# Mutating a minibinder against RNA 2',3'-cyclic phosphodiesterase

Target, RNA 2',3'-cyclic phosphodiesterase from Eubacteriales: MRLFISLNFDSEIKAKIYDIINKVKSNSIQGKFVNEEHIHLTLEFLGEIQKNRLNTIKEIMNELNFEAFTFGLTKVGYFKRPEGNIYWLGVENNDTLFNMQKKLHQSLIEKDFELENREYKPHITIGRKVILKDGFDTGELKDTLEKIKIDINKVDLMKSEFINGKLIHSLIYSKPL

Starting binder, 75 residues: QKSLSELREILKEALRPAIDIVFDYFGLSKSPKSIARAVRELMEFFKEFLKENGLAGSLTEEEMKEIAEELFADY

Here is the predicted structure of the unmutated complex.
Amino acid sequence: MRLFISLNFDSEIKAKIYDIINKVKSNSIQGKFVNEEHIHLTLEFLGEIQKNRLNTIKEIMNELNFEAFTFGLTKVGYFKRPEGNIYWLGVENNDTLFNMQKKLHQSLIEKDFELENREYKPHITIGRKVILKDGFDTGELKDTLEKIKIDINKVDLMKSEFINGKLIHSLIYSKPL
Amino acid sequence: QKSLSELREILKEALRPAIDIVFDYFGLSKSPKSIARAVRELMEFFKEFLKENGLAGSLTEEEMKEIAEELFADY
């Protein structure tokens, strides 16, 4: 089973983020932009996992004893790439988010899951291979982004699978906060 | 039978959501370790896609690795 752990958003928040994606898209020469239904914040990518390890993951998630929290968005950022940039929305510093991801990461490593040993950099990817039109300043979106507040009250275990030839991300387990 | 180049285009288009997730997670680092892990995870998506579409055995492990490395380099 291919698994990842994420924070998923309600439809109102996804619509607001998708409006930002469309603003960038309409001001781009090219790009491959994230679909509204796929907007999320990844906490951890687990990859291919044997079915008999699923309960261990659920037990680890059940030990995430954190309160529901709210975070904001900061900016439109990007990483340079030769054939077009990767664009993302920055996430406001939030101690609960970072401590929860750190606990999740450490607990998974302790149970011998293969993970990347790197600093957690929370972000919401909006597009890749993006080339902006001349004169468009993504800084114009800062005030709009600052109005978006995202309430988190659960952590989701997701499965990537093919259903009728389409790749679908299915909810497997949810840990309420 | 489909050629290697035909299969590359089919994989690229059909697996775009999988490519996005793998590269979103691993692509920020671009370290040799992250690249190797991303390639391995893409190959697992390729294997499942090929199986689900009656194309199992259409690509060798090495051909899948080469396609995954090319896609990651283009990302």

The target site combined nonpolar strand residues (Phe4, Phe45, Phe162, Leu167), a polar patch (His123, Thr125), basic residues (Arg2, Arg81, Arg128, Lys129) and an acidic loop (Glu114, Glu116). The binder met it mainly through helices 1 and 2 and their connecting loop. All structures and effects on binding were computed rather than measured, and are presumably reasonable estimates. Each candidate was made from the baseline, the best design up to that point, and compared with it.

## 1. L15D + E44M

L15D + E44M was predicted to be very harmful. Binder Leu15, in helix 1, had rested against target Phe162, while binder Glu44 only grazed target Arg2. The candidate could not be placed reliably on the target. Putting a carboxylate beside an aromatic ring was a plausible cause, although neither mutation was tested alone.

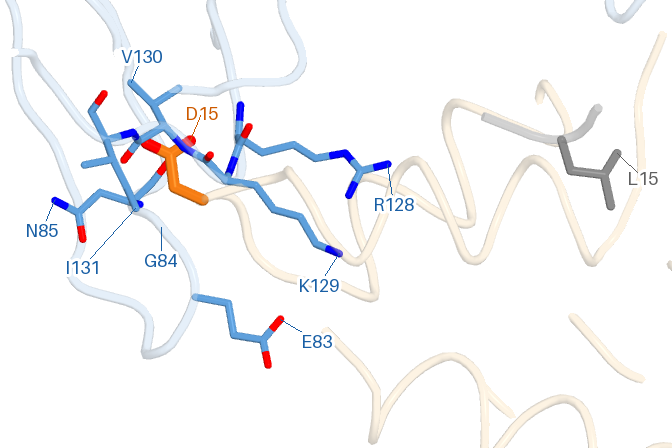
L15D laid onto the earlier pose, with the old side chain gray, the new one orange and target residues, including Arg128 and Lys129, blue. Throughout, dashed lines are the polar contacts of just the one model drawn; a bond that most other predictions lack is treated as absent in the text.

## 2. L28Q + K30P

L28Q + K30P was computed to be favorable and became the baseline. In the binder's loop, Gln28 kept leucine's contacts with target Phe79 and His123 and added a hydrogen bond to that histidine. Pro30 made no lasting contact but removed a positive charge near target Arg81. Either change could have outweighed the losses elsewhere, including the hydrogen bond from binder Ser34 to target Glu116.

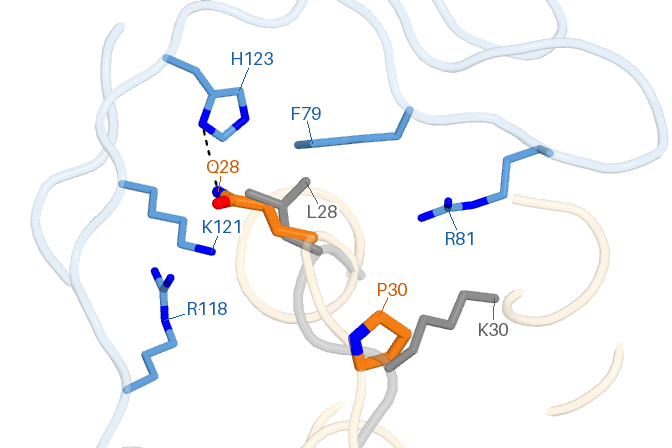
L28Q + K30P with target Phe79, Arg81 and His123.

## 3. D24W + S34H + R40K + N53H

D24W + S34H + R40K + N53H gave a much poorer predicted binder, with no dependable pose. Binder Asp24 had hydrogen-bonded to target His123 and Thr125, and binder Arg40 had paired with target Glu114. The other two positions had made only marginal contact. A bulky indole probably fitted badly where a small carboxylate had met polar groups.

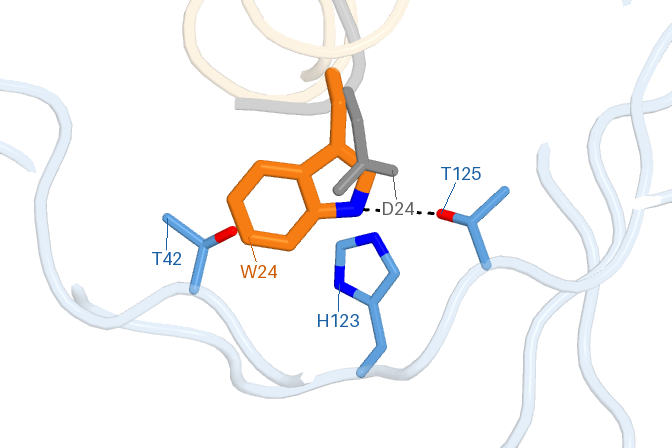
D24W with target Thr42, His123 and Thr125.

## 4. A18P + Y25F + F49L + Y75E

A18P + Y25F + F49L + Y75E was computed to be strongly unfavorable, and no convincing complex emerged. Y25F removed the hydroxyl from a residue that had hydrogen-bonded to target Glu44. F49L took a ring away from target Phe162, and Y75E took another from target Ile86 and Arg128. Proline at binder position 18 may also have distorted helix 1, so the cause remained unresolved.

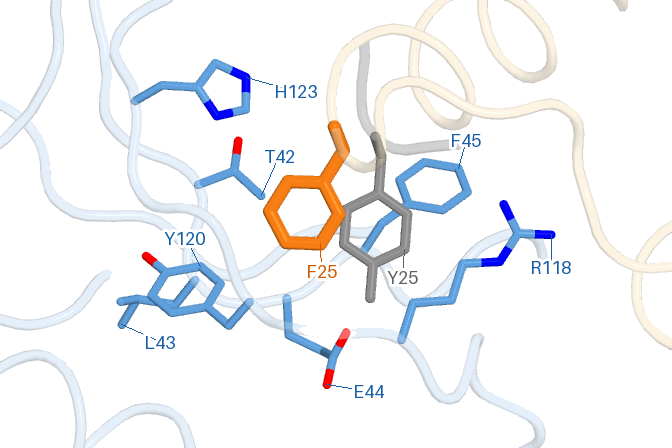
Y25F with target Thr42, Glu44, Phe45 and Arg118.

## 5. L15F + D20H + F26W + E48D

The prediction for L15F + D20H + F26W + E48D was also very unfavorable, and the binder's placement became uncertain. Binder Leu15 had lain against target Phe162 and Leu167, and binder Phe26 against target Phe45 and Glu116, so larger side chains may have crowded both spots. D20H removed an acid near target Arg128, and E48D shortened the one paired with target Arg2.

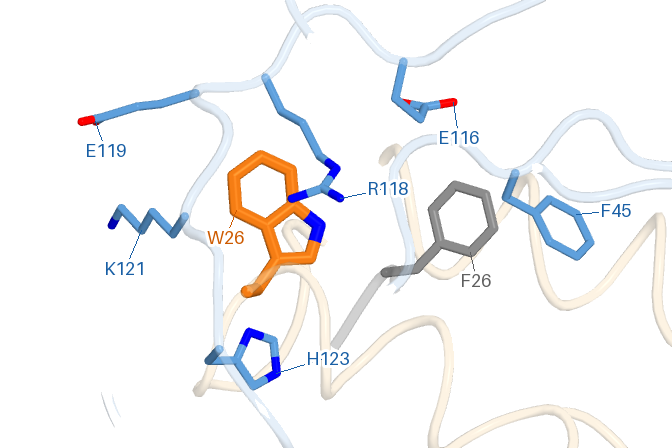
F26W laid onto the earlier pose, with target Phe45, Glu116 and Arg118.

## 6. R16W + E44L + F45Y + D74N

R16W + E44L + F45Y + D74N was predicted to be helpful, and all four mutations were kept. Binder Trp16 replaced a positive charge near target Arg128 with a broad ring lying against that arginine and target Lys32. Binder Tyr45 preserved the packing on target Arg2, Ser160 and Leu167 and added a hydrogen bond to the serine.

Binder position 44, now leucine, switched from target Arg2 to target Glu48. Binder Asn74 removed a negative charge beside target Glu83, at the cost of a salt bridge to target Lys129. Reduced repulsion and added packing probably contributed, but no mutation could be credited individually.

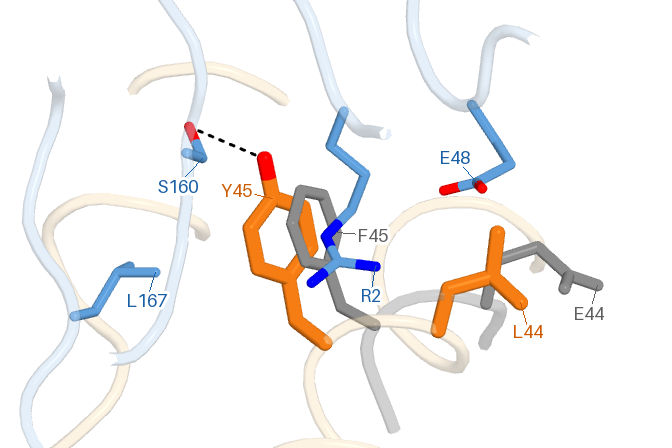
F45Y + E44L with target Arg2, Glu48, Ser160 and Leu167.

## 7. E13P + R40E + E48D + A73S

A far poorer predicted binder resulted from E13P + R40E + E48D + A73S. Binder positions 13 and 40 lost their salt bridges to target Lys32 and Glu114, respectively. Binder Asp48 still paired with target Arg2 but no longer reached target Phe162, and binder position 73 had little contact to lose. The broken charge pairs and a new proline in helix 1 were likely liabilities.

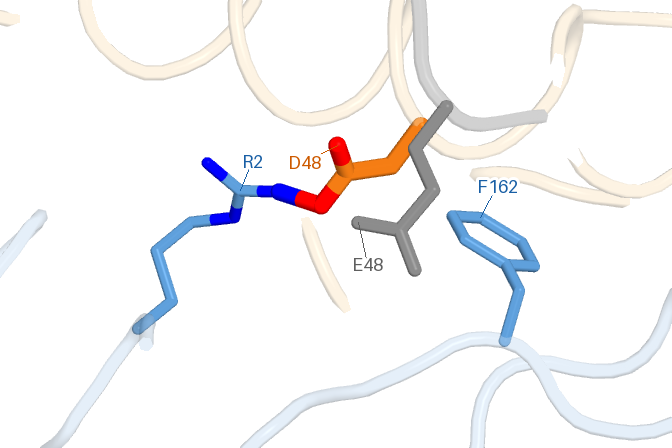
E48D with target Arg2 and Phe162.

## 8. I21L + K51E

I21L + K51E produced a better predicted binder and was carried forward. Binder Leu21 stayed against target Phe4 and Phe45 but gave up target His40, while binder Pro17 gained contact with target Leu167. Binder position 51 had no stable target contact before or after. Leucine may have suited the helix or the aromatic patch better than β-branched isoleucine, but the contacts did not clearly explain the gain.

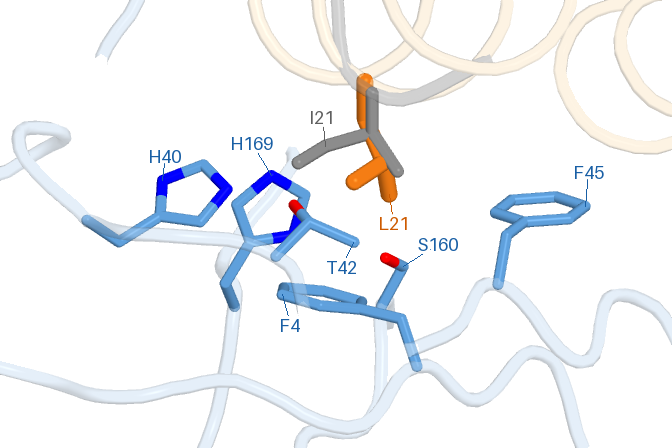
I21L with target Phe4, His40 and Phe45.

## 9. L21M + Y25Q + Q28K + F49M

L21M + Y25Q + Q28K + F49M was predicted to be severely harmful and yielded no trustworthy pose. The original binder residues had touched target Phe4 and Phe45 (from Leu21), Glu44, Phe45, Glu116 and Arg118 (from Tyr25), His123 (from Gln28) and Phe162 (from Phe49). Introducing flexible side chains at all four positions may have loosened too much of the interface at once.

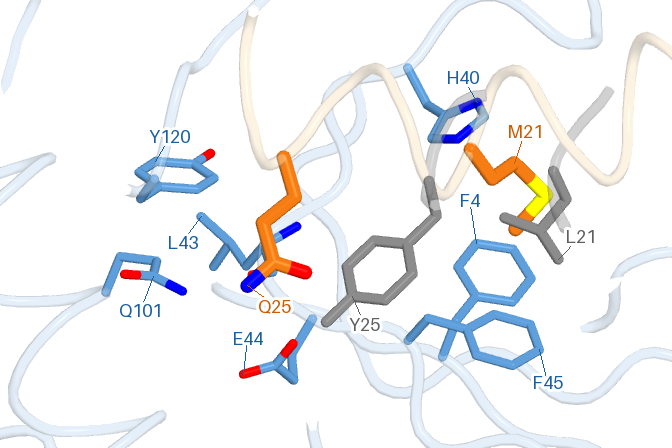
Y25Q + L21M laid onto the earlier pose, with target Phe4, Glu44 and Phe45.

## 10. L15M + P17L

L15M + P17L was computed to be unfavorable. Binder Met15 still touched target Phe162 but lost target Leu167, whereas binder Leu17 retained proline's target partners, His38, Leu167 and His169. Farther away, binder Gln28 left target His123, and binder Phe72 lost a backbone hydrogen bond to target Arg81. These distant losses suggested a shift in how the binder sat.

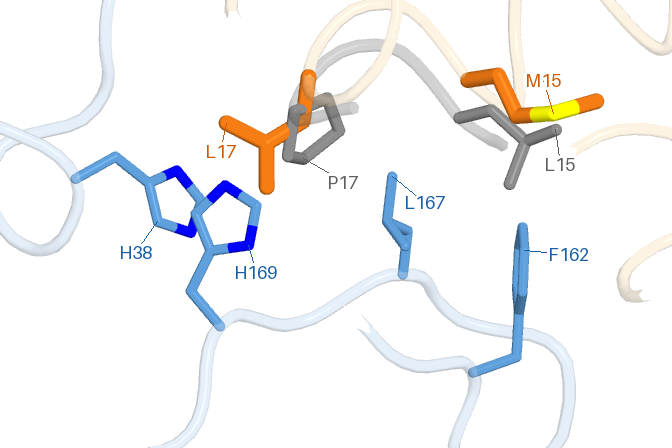
P17L + L15M with target His38, Phe162, Leu167 and His169.

## 11. P17L + L21N + Q28K + E48D

With P17L + L21N + Q28K + E48D, the design became a much poorer predicted binder. The binder's polar Asn21 withdrew from target Phe4 and Phe45, and its Lys28 brought a like charge near target Arg81. Binder Leu17 lost target His169, and binder Asp48 lost target Phe162. New polar bonds to target Glu116 apparently could not make up for the missing packing and added repulsion.

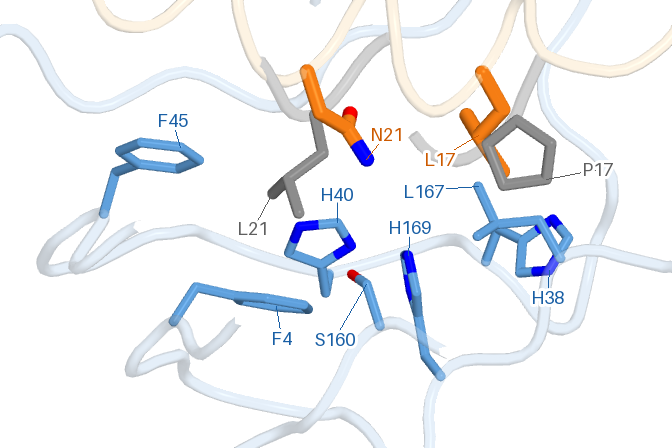
P17L + L21N with target Phe4, His38, Phe45 and His169.

## 12. E13R + R37G

E13R + R37G was predicted to be harmful. Charge reversal at binder position 13 broke the salt bridge to target Lys32. Binder Arg37 had paired with target Glu114 and hydrogen-bonded to the target backbone at Leu46 and Glu114, and glycine kept none of this. Binder Arg40 also lost its bridge to target Glu114, suggesting that helix 2 was less well anchored.

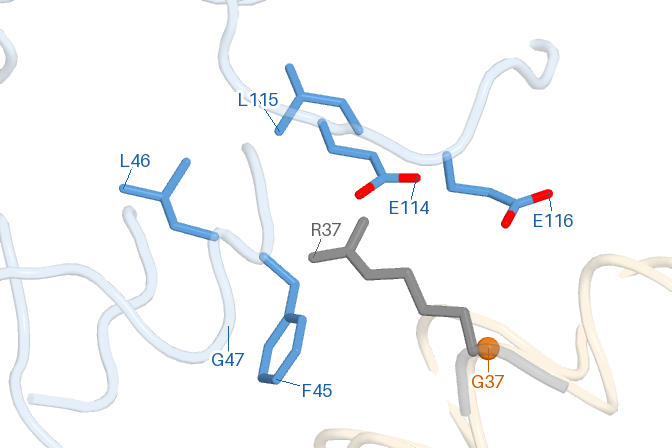
R37G with target Leu46, Glu114 and Glu116.

## 13. P17L + D24M

P17L + D24M was computed to be highly unfavorable. Binder Met24 still lay against target His123 but lacked aspartate's hydrogen bonds to it and to target Thr125. Binder Leu17 merely brushed target Leu167. Every candidate carrying P17L had fared poorly, but always alongside other mutations, so its share of the damage was uncertain.

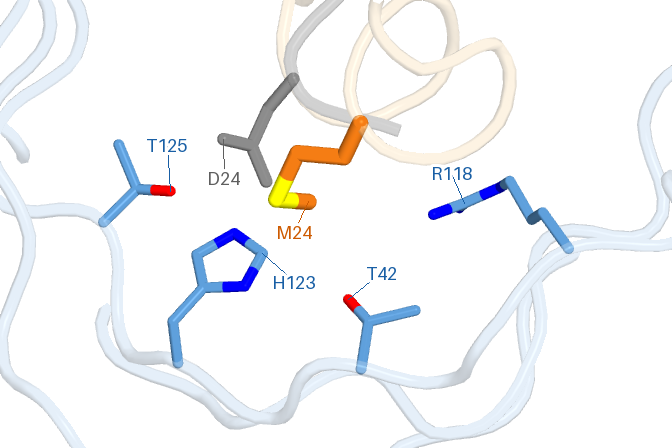
D24M with target Arg118, His123 and Thr125.

## 14. L21Y + Q28Y

L21Y + Q28Y made a far poorer predicted binder. Binder Tyr21 still met target Phe4 and Phe45, while binder position 28 traded target His123 for Phe79 and Lys121. Binder Leu15, Val22 and Tyr45 lost packing against target Leu167, Phe45 and Ser160, respectively. The larger rings may have propped the surfaces apart.

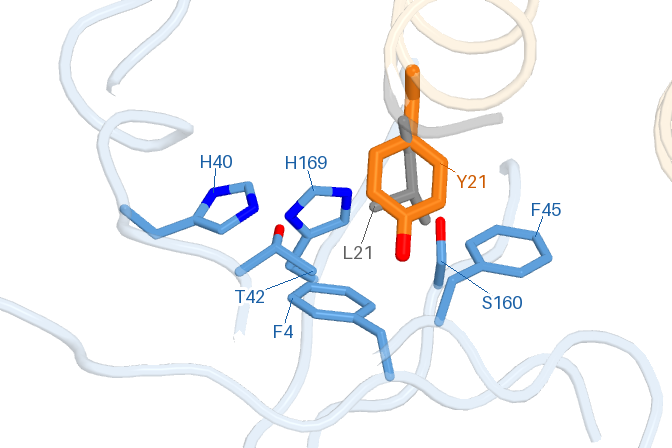
L21Y with target Phe4, His40, Phe45 and His169.

## 15. D20E + L44S + E48N + F49Y

The computed effect of D20E + L44S + E48N + F49Y was strongly unfavorable. Binder Glu20 and Tyr49 preserved the contacts with target Arg128 and Phe162, respectively. Binder Asn48 lost the salt bridge to target Arg2, and binder Ser44 exchanged packing on target Glu48 for a hydrogen bond to that arginine. A neutral hydroxyl was perhaps a weak substitute for a charged partner.

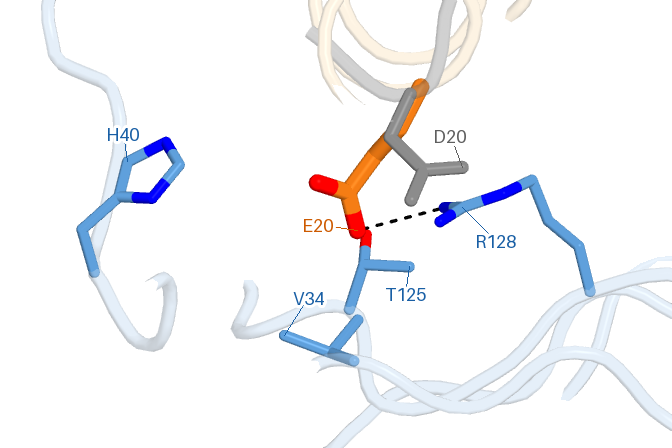
D20E with target Val34, Thr125 and Arg128.

## 16. K12D + Y25N + F26N + F49Y

K12D + Y25N + F26N + F49Y was predicted to be helpful and was adopted. Binder Asp12 replaced a like charge near target Lys129 with salt bridges to it and to target Arg128. The binder's loop exchanged aromatic packing on target Phe45 for hydrogen bonds, from Asn25 to target Arg81 and from Asn26 to the backbone of target Glu119. Binder Tyr49 stayed on target Phe162.

Binder Trp16 also spread onto target Val34 and Gly127, although binder Asp20 lost its bridge to target Arg128 and binder Asp24 its hydrogen bond to target Thr125. The source of the gain was not isolated, but binder Tyr25 was dispensable in this combination, despite the poor outcomes of candidates 4 and 9.

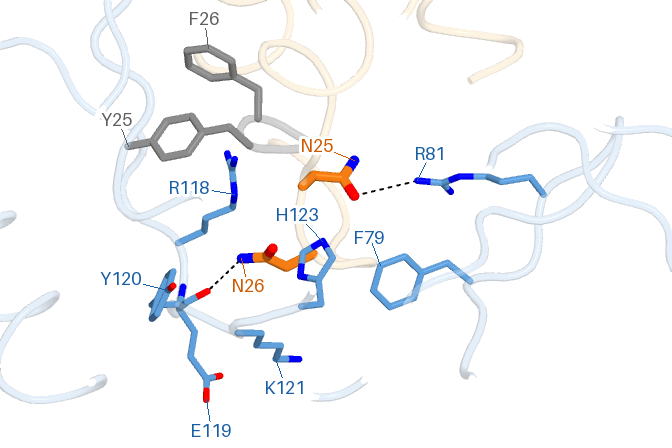
F26N + Y25N, with the old binder laid onto the new pose beside target Arg81, Glu119 and Lys121.

## Final design

Candidate 16 was the best overall, a far better predicted binder than the start, with a confidently modelled interface. It combined the mutations of candidates 2, 6, 8 and 16.

Final sequence: QKSLSELREILDEALWPAIDLVFDNNGQSPSPKSIARAVRELMLYFKEYLEENGLAGSLTEEEMKEIAEELFANY

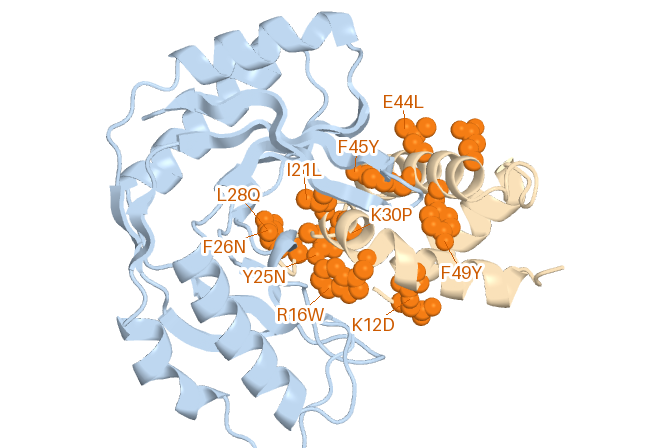
The final complex, with the target pale blue, the binder pale orange and side chains that differ from the start as orange spheres.

## What the target wants from a binder

The predictions favored moderately sized nonpolar residues on binder helix 1: Leu15 against target Phe162, Pro17 against target His38, Leu167 and His169, and Leu21 against target Phe4 and Phe45. Aromatic residues suited binder position 16, beside target Lys32 and Arg128, and positions 45 and 49, around target Ser160 and Phe162.

Favored designs also matched charges, with acids at binder positions 12, 13 and 48 facing target Lys129, Lys32 and Arg2, and arginines at 37 and 40 facing target Glu114. The preferred binder loop was polar, with Asp24 bonded to target His123 and amides at 25, 26 and 28.

Because mutations were always combined, the warnings remain inferences. The predictions argued against bulky nonpolar residues at binder position 24, polar or oversized ones at 15 and 21, lysine at 28, leucine at 17, a shorter side chain at 48, and losing the salt bridges at 13, 37 and 40.